Designing a minibinder against a Dabb family protein

How can a small protein satisfy both the exposed edge of a β-sheet and its oily face? The edge offers backbone groups for hydrogen bonding, while the face presents nonpolar side chains bordered by charged ones. This is the problem posed by the target, a Dabb family protein from Candidatus Egerieicola.

Target sequence: MVQHFLLWRFTDEIRAGDTAPYLEQIADSVATLSQIPQVLSAGIRPLLPGGEWDFLFCVTVQDITQIPVYQNHPLHQAHQKRCQDWLVKRTAFDVQVLDNE

Starting binder, 94 residues: SSRRRVIRIIVREDDDDDPIVDFLRFVADQLQRLANQGGGPEDLEAFYNAIFDYLRQNAKKFSSPADVDTVLAIVQAIISAYFRANSSDEEESQ

Computed backbone of the complex, before any changes:
């Protein structure tokens, strides 16, 4: 199982105002990613104001090789287009749980 | 021979001197210890104590208190998924 995490930051204009409507629209858009066959789960978590990042995104897939497949899916591309103008930077990391020593 | 889980965190951005990356590496080490110890309540308590001790000792490396809370949110998300992956019985059906 692999968790693919992203931290996201809104534009300064959005950060200066009420972010709740954008978070709601992003959460709705992220929910559409569950229709992608490789996606086991997807969600966001809002973060405290005043830091570098505004929300945490997580998508779960079965293994690391499925991340490029998920990212190239038309539903992912549609999600990305819906949200990209609201966002200015990201950082990404993966967490793997492997059964072996 | 018991199976042990290997937990790996892969950072896809620059991992030099980034306090989030340093913290995630520490978390990965602590998760491996938790997995090796069997993951009981006392082991989980020791895990969280180590995380909080690390953050107390390293809080000044983060730009703000909100960024410390951000890394705690990441730990919570990892732990929730870790226990979900280790359990085949999903009792919550609501």
């Amino acid at each position: 199982m692999v968790q693919h995490f992203l931290l996201w930051r809104f534009t300064d204009e959005i950060r200066a105002g009420d972010t709740a409507p954008y978070l709601e629209q992003i959460a709705d858009s992220v929910a559409t990613l569950s229709q992608i066959p490789q996606v086991l789960s997807a969600g966001i978590r809002p973060l405290l104001p005043g830091g570098e990042w505004d929300f945490l995104f997580c998508v779960t897939v079965q293994d690391i090789t499925q991340i490029p497949v998920y990212q190239n899916h038309p539903l992912h591309q549609a999600h990305q287009k819906r949200c990209q103008d609201w966002l200015v930077k990201r950082t990404a990391f993966d967490v793997q749980v492997l059964d072996n020593e | 021979s018991s199976r042990r889980r290997v937990i790996r965190i892969i950072v896809r951005e620059d991992d030099d001197d980034d306090p989030i990356v340093d913290f995630l590496r520490f978390v990965a080490d602590q998760l491996q210890r938790l997995a090796n110890q069997g993951g009981g309540p006392e082991d989980l308590e020791a895990f969280y104590n180590a995380i909080f001790d690390y953050l107390r000792q390293n809080a000044k490396k983060f730009s703000s208190p909100a960024d410390v809370d951000t890394v705690l949110a990441i730990v919570q998300a990892i732990i929730s998924a870790y226990f979900r992956a280790n359990s085949s019985d999903e009792e919550e059906s609501q």

All structures and binding outcomes here are computational estimates, and none has been measured. The binder's first strand pairs with the target strand around D94 to L98, while its third helix lies across target F5, L7 and L47. Each mutant is compared with the baseline, the best design so far.

What does S63→P do in the loop before the binder's third helix?

Prediction: It is computed to be favorable and enters the baseline. Neither serine nor proline keeps a lasting contact with the target, so the contacts do not explain the gain. Proline restricts backbone motion and may steady the loop.

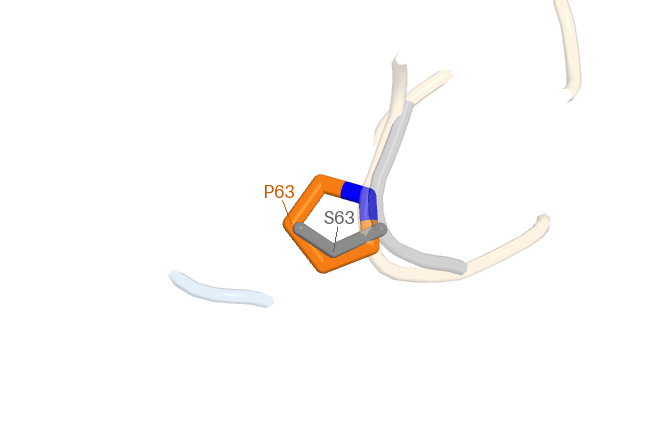
S63→P has no target residue near enough to draw; close-ups show old side chains in gray, new ones in orange and target residues in blue. Throughout, dashed lines are the polar contacts of just the one model drawn; the text goes by what most predictions agree on, which may be fewer bonds.

How does V6→L/A77→E, in the first strand and third helix, fare?

Prediction: It is computed to be neutral, and the baseline stays. Binder L6 keeps the backbone hydrogen bond to target L98 and adds packing there. Binder E77 retains alanine's contacts with target Q3 and F5 and forms a salt bridge to R45. These additions may be offset by a lost backbone bond between binder R12 and target A92.

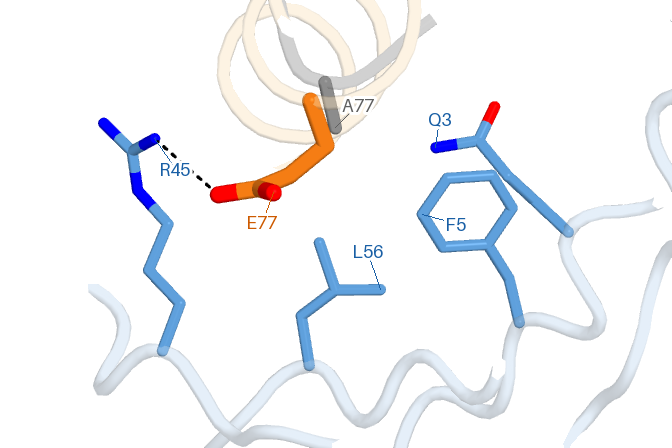
A77→E with target Q3, F5, R45 and L56.

What if I9→N puts a polar side chain in the first strand?

Prediction: Computed binding hardly changes, and the mutation is not kept. Isoleucine rests against target V95, whereas asparagine hydrogen-bonds to Q96. Binder I7 now reaches V95, which may compensate for the missing nonpolar contact.

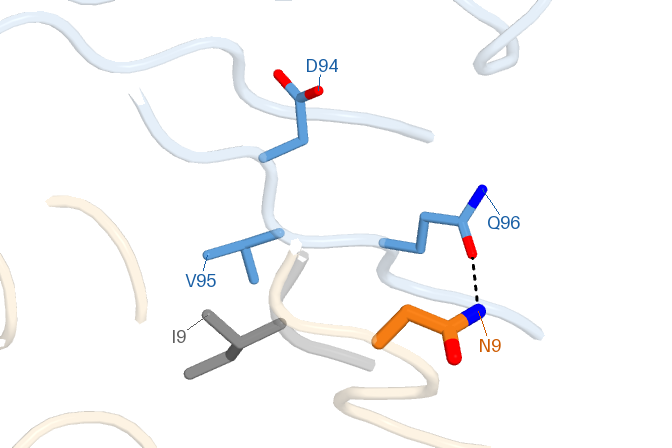
I9→N beside target D94, V95 and Q96.

What follows from L24→F/A73→P, in the first and third helices?

Prediction: A large predicted loss follows, so both are dropped. Binder L24 and A73 touch target F93 and R45 respectively, but the mutant cannot be placed reliably on the target. Proline may disrupt its helix, or phenylalanine may crowd the interface, and the two effects cannot be separated.

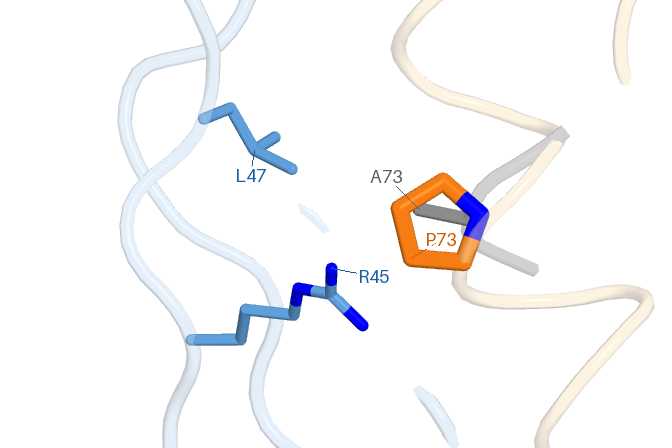
A73→P with target R45 and L47.

What about I9→L/A73→V, in the first strand and third helix?

Prediction: The pair gives a predicted gain and is carried forward. Binder position 9 shifts its packing from target V95 to F93. Binder V73 keeps alanine's contact with target R45 and also reaches L47, while binder R5, V6 and R8 settle against target L98. A closer nonpolar fit is plausible, though neither mutation can be credited alone.

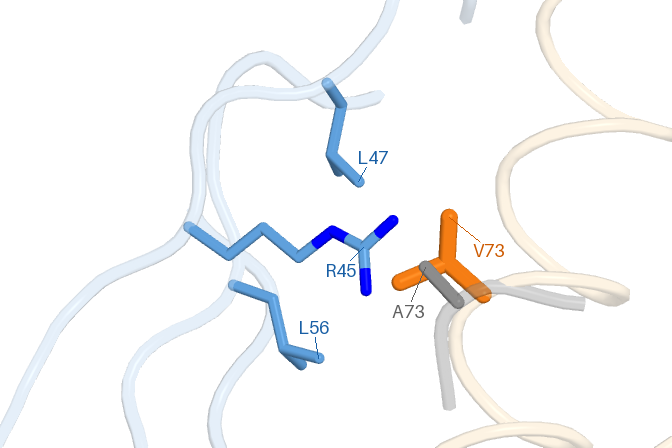
A73→V near target R45, L47 and L56.

What happens when R5→M/E13→A/D67→N removes charges from the first strand, the following loop and the third helix?

Prediction: The mutant is computed to be unfavorable and is set aside. Binder M5 still touches target V97 but cannot form arginine's salt bridge to D99. Binder A13 bonds to the backbone of target A92 but lacks glutamate's packing against T91. Binder N67 gives up aspartate's contact with target G51 and its bond to the E52 backbone. Any of these losses could contribute.

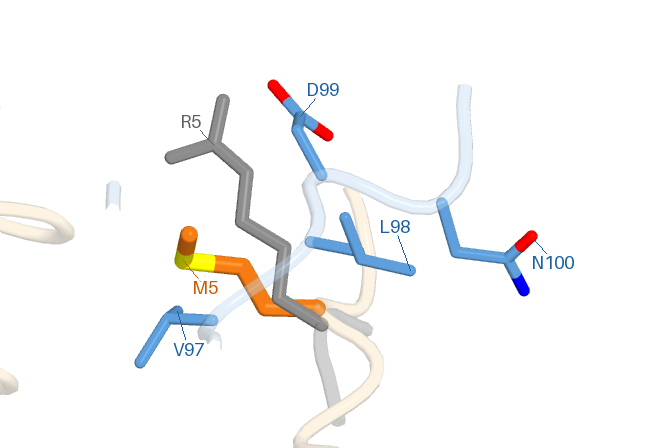
R5→M with target V97, L98, D99 and N100.

What does E13→P do by itself in that loop?

Prediction: It brings a large predicted loss, and glutamate stays. Binder E13 lies against target T91 and hydrogen-bonds to the A92 backbone, whereas proline holds neither. Binder L9 also loses target F93. Proline's rigid ring and missing backbone NH may suit this loop poorly.

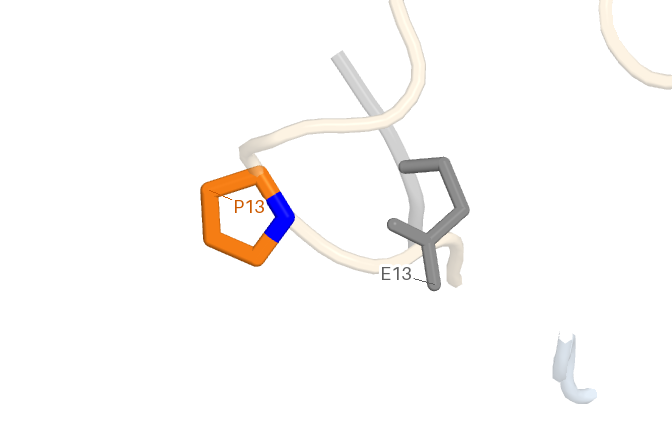
E13→P, with the old binder overlaid on the new pose and no target residue near enough to draw.

How does E13→I/D67→S, in the same loop and the third helix, compare?

Prediction: It is computed to be strongly unfavorable and is discarded. Binder I13 only grazes target T91, and binder S67 scarcely reaches target G51 and E52. Both positions lose their hydrogen bonds to the target backbone, which may loosen two separate parts of the interface.

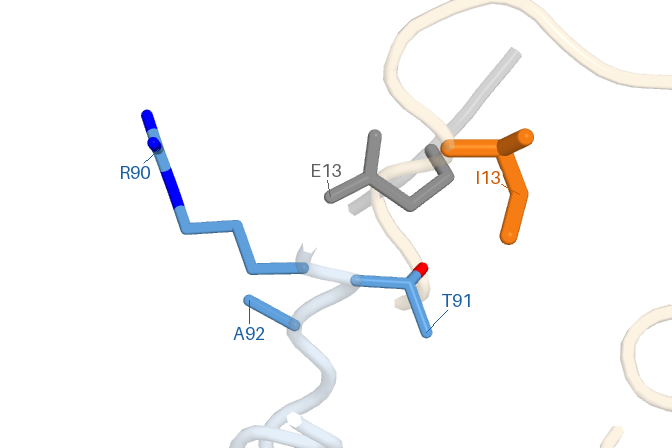
E13→I beside target R90, T91 and A92.

What comes of V6→Y/A66→E, in the first strand and third helix?

Prediction: Predicted binding is about the same, so the baseline stands. Binder Y6 keeps valine's contacts with target L98 and N100 and adds D99. Binder E66 meets target L48 and G50 just as alanine does. Both positions appear to tolerate larger side chains, with no net benefit from this pair.

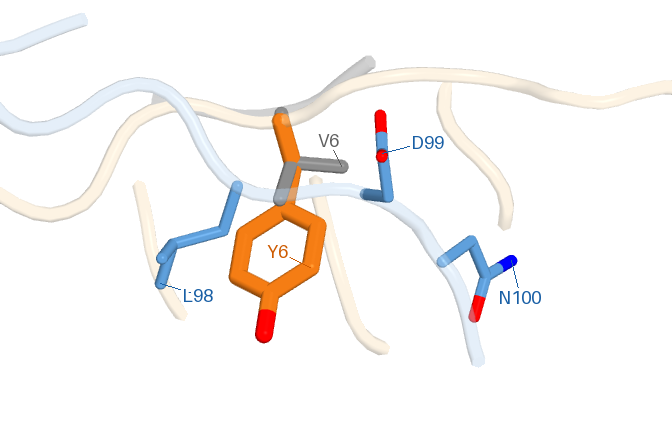
V6→Y with target L98, D99 and N100.

What is the effect of L24→K/D69→G/A77→T, across the first and third helices?

Prediction: The predicted loss is large, and none is kept. Binder K24 still touches target F93 and adds hydrogen bonds to T91 and A92. Binder G69 nearly loses aspartate's contact with target L48, while binder T77 stays against target F5. The new bonds may not repay the cost of placing a charge in nonpolar surroundings, and glycine may weaken the helix.

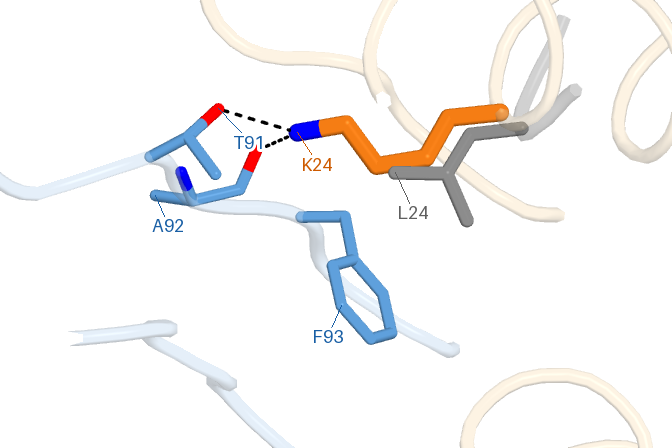
L24→K near target T91, A92 and F93.

What if A35→I enlarges a side chain in the first helix?

Prediction: This is computed to be unfavorable, so alanine remains. The backbone of binder A35 hydrogen-bonds to target N100, which isoleucine merely brushes. The branched side chain may prevent the close approach that this bond needs.

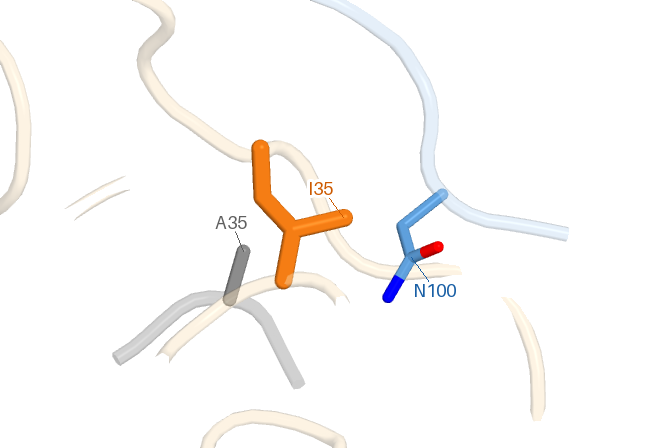
A35→I beside target N100.

How does R4→K/L9→A, just before and within the first strand, fare?

Prediction: It produces a large predicted loss and is dropped. Binder K4 forms a backbone bond with target N100, which the baseline's arginine hardly reaches. Binder A9, however, loses leucine's packing against target F93 and only skims D94 and V95. That packing may matter, but it is not isolated here, and asparagine at position 9 is tolerated in an earlier baseline.

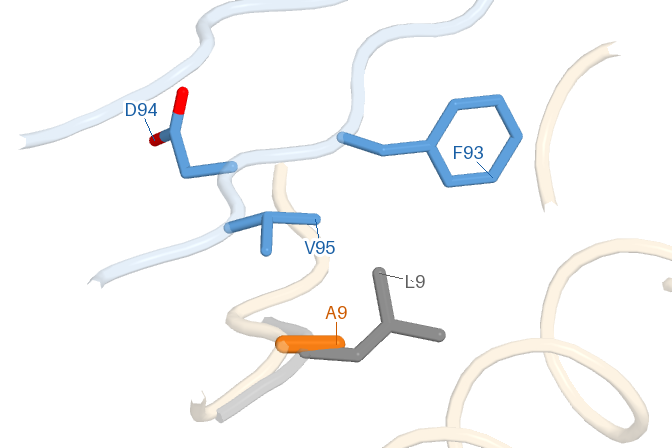
L9→A with target F93, D94 and V95.

What does R8→Y/T70→N do in the first strand and third helix?

Prediction: The pair is computed to be strongly unfavorable and is not retained. Binder Y8 preserves arginine's backbone bond to target Q96 and its packing against L98. Binder N70 keeps threonine's contact with target L47 and adds packing and a hydrogen bond at L48. These local contacts do not explain the loss, although elsewhere binder I7 and A85 leave target V97, and binder A66 leaves target L48.

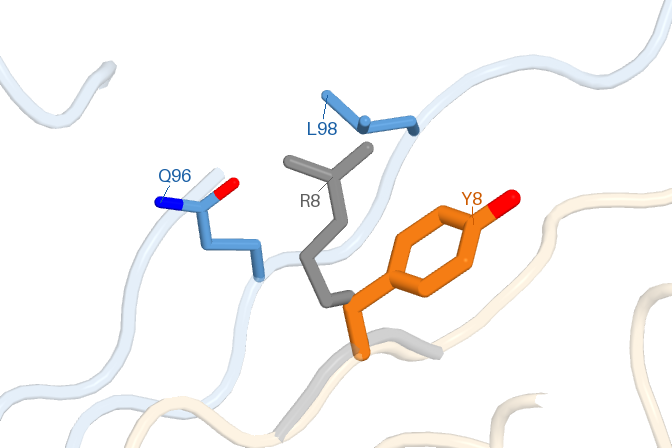
R8→Y alongside target Q96 and L98.

What if L9→F alone places an aromatic ring in the first strand?

Prediction: A large predicted loss results, and leucine stays. Both side chains touch target F93, but with phenylalanine, binder R5 and V6 lose their packing against target L98, and binder I7 leaves target V97. The bulkier ring may push the strand out of its fit.

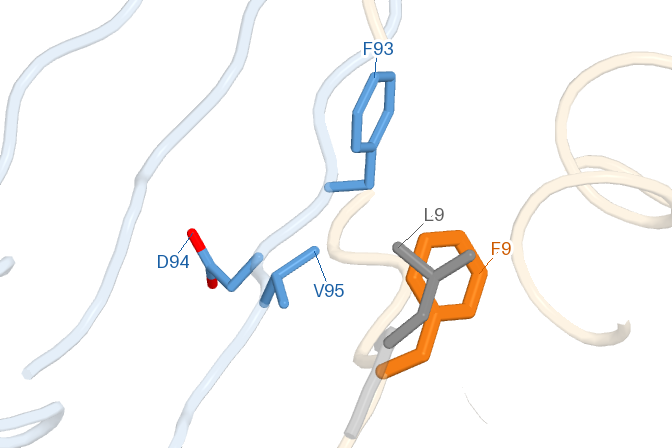
L9→F with target F93, D94 and V95.

And E13→Y, in the loop after that strand?

Prediction: It is computed to be strongly unfavorable, leaving the baseline unchanged. Tyrosine touches and hydrogen-bonds to target T91, but glutamate's bond to the A92 backbone disappears, as does the backbone bond from binder R12 to target A92. Contact with T91 alone seems insufficient to replace glutamate.

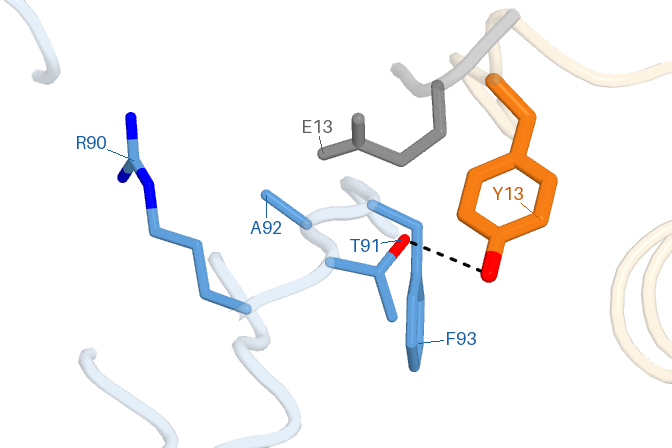
E13→Y near target R90, T91, A92 and F93.

What follows from I7→L/A66→G/A81→L, in the first strand and third helix?

Prediction: There is a predicted gain, and all three enter the baseline. Binder L7 keeps isoleucine's contact with target V97 and adds V95. Binder L81 lies against target Q3, V95 and V97, where alanine makes only glancing contact with the first two. Binder G66 gives up alanine's packing against target L48 and G50, while binder I20 gains target L7 and W53. Fuller coverage of the two target valines is a plausible cause, though no mutation is tested alone.

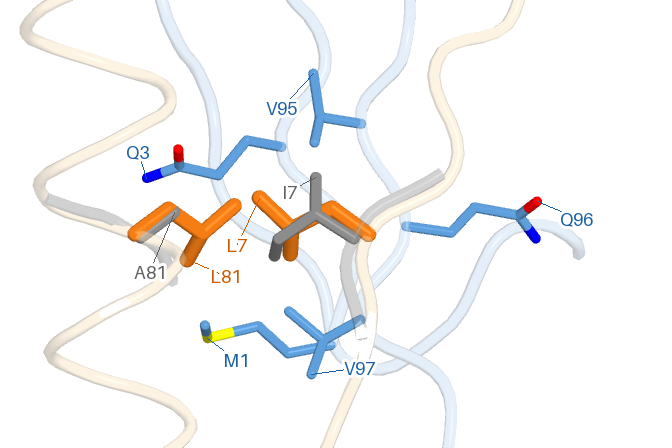
I7→L/A81→L with target M1, Q3, V95, Q96 and V97.

How does R8→L/S80→R, in the same strand and helix, compare?

Prediction: It is computed to be neutral and is not adopted. Binder L8 keeps arginine's backbone bond to target Q96 and its packing against L98. Binder position 80 has no persistent target contact with either side chain. A salt bridge appears between binder R3 and target E101, while binder I10 loses its packing against target Q96.

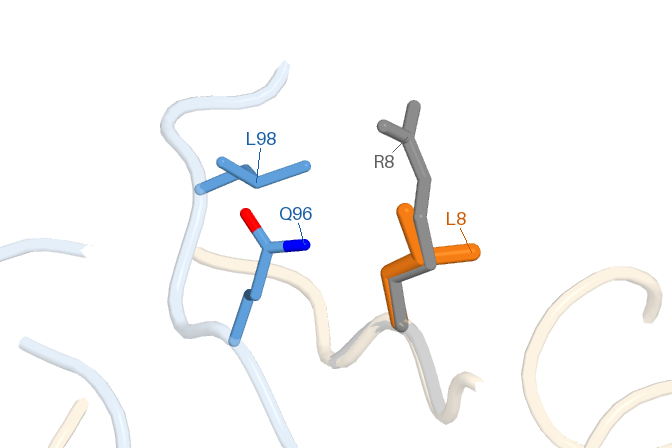
R8→L beside target Q96 and L98.

The best design overall carries I7→L/I9→L/S63→P/A66→G/A73→V/A81→L. It shows a large predicted gain over the start, and its interface is modelled with confidence.

Final binder sequence: SSRRRVLRLIVREDDDDDPIVDFLRFVADQLQRLANQGGGPEDLEAFYNAIFDYLRQNAKKFPSPGDVDTVLVIVQAIISLYFRANSSDEEESQ

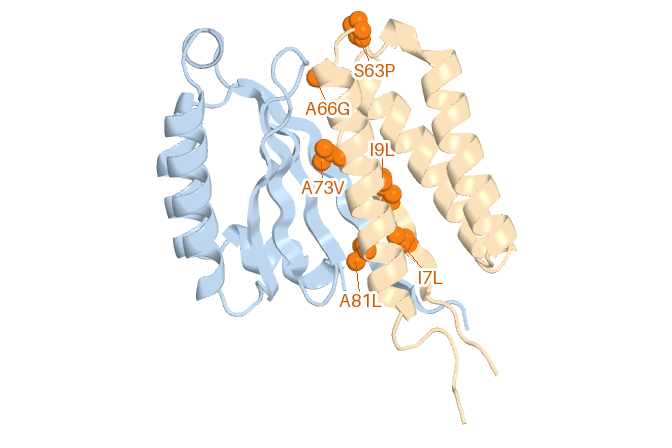
The whole final complex, with the target pale blue, the binder pale orange and side chains that differ from the start as orange spheres.

What does this target want from a binder? The predictions favor a strand paired along the target's edge, with binder positions 4, 6, 8, 10 and 12 making backbone bonds to target N100, L98, Q96, D94 and A92. Some side-chain variation is tolerated at positions 6 and 8. Over the sheet's face, they favor aliphatic side chains: binder L7 and L81 on target V95 and V97, binder L9, L24 and I74 on target F93, and binder V73 on target R45 and L47.

Around that core, the predictions favor keeping the polar contacts. Binder R5 and R12 form salt bridges with target D99 and D94, while acidic binder E13 and D67 bond to the backbone of target A92 and E52. Every mutant replacing E13 is computed to be unfavorable. The predictions also argue against phenylalanine at binder position 9 and isoleucine in place of the small A35. Less certainly, because they come with other mutations, alanine at 9, lysine or phenylalanine at 24, glycine at 69 and proline at 73 are best avoided, as is tyrosine at 8 together with asparagine at 70.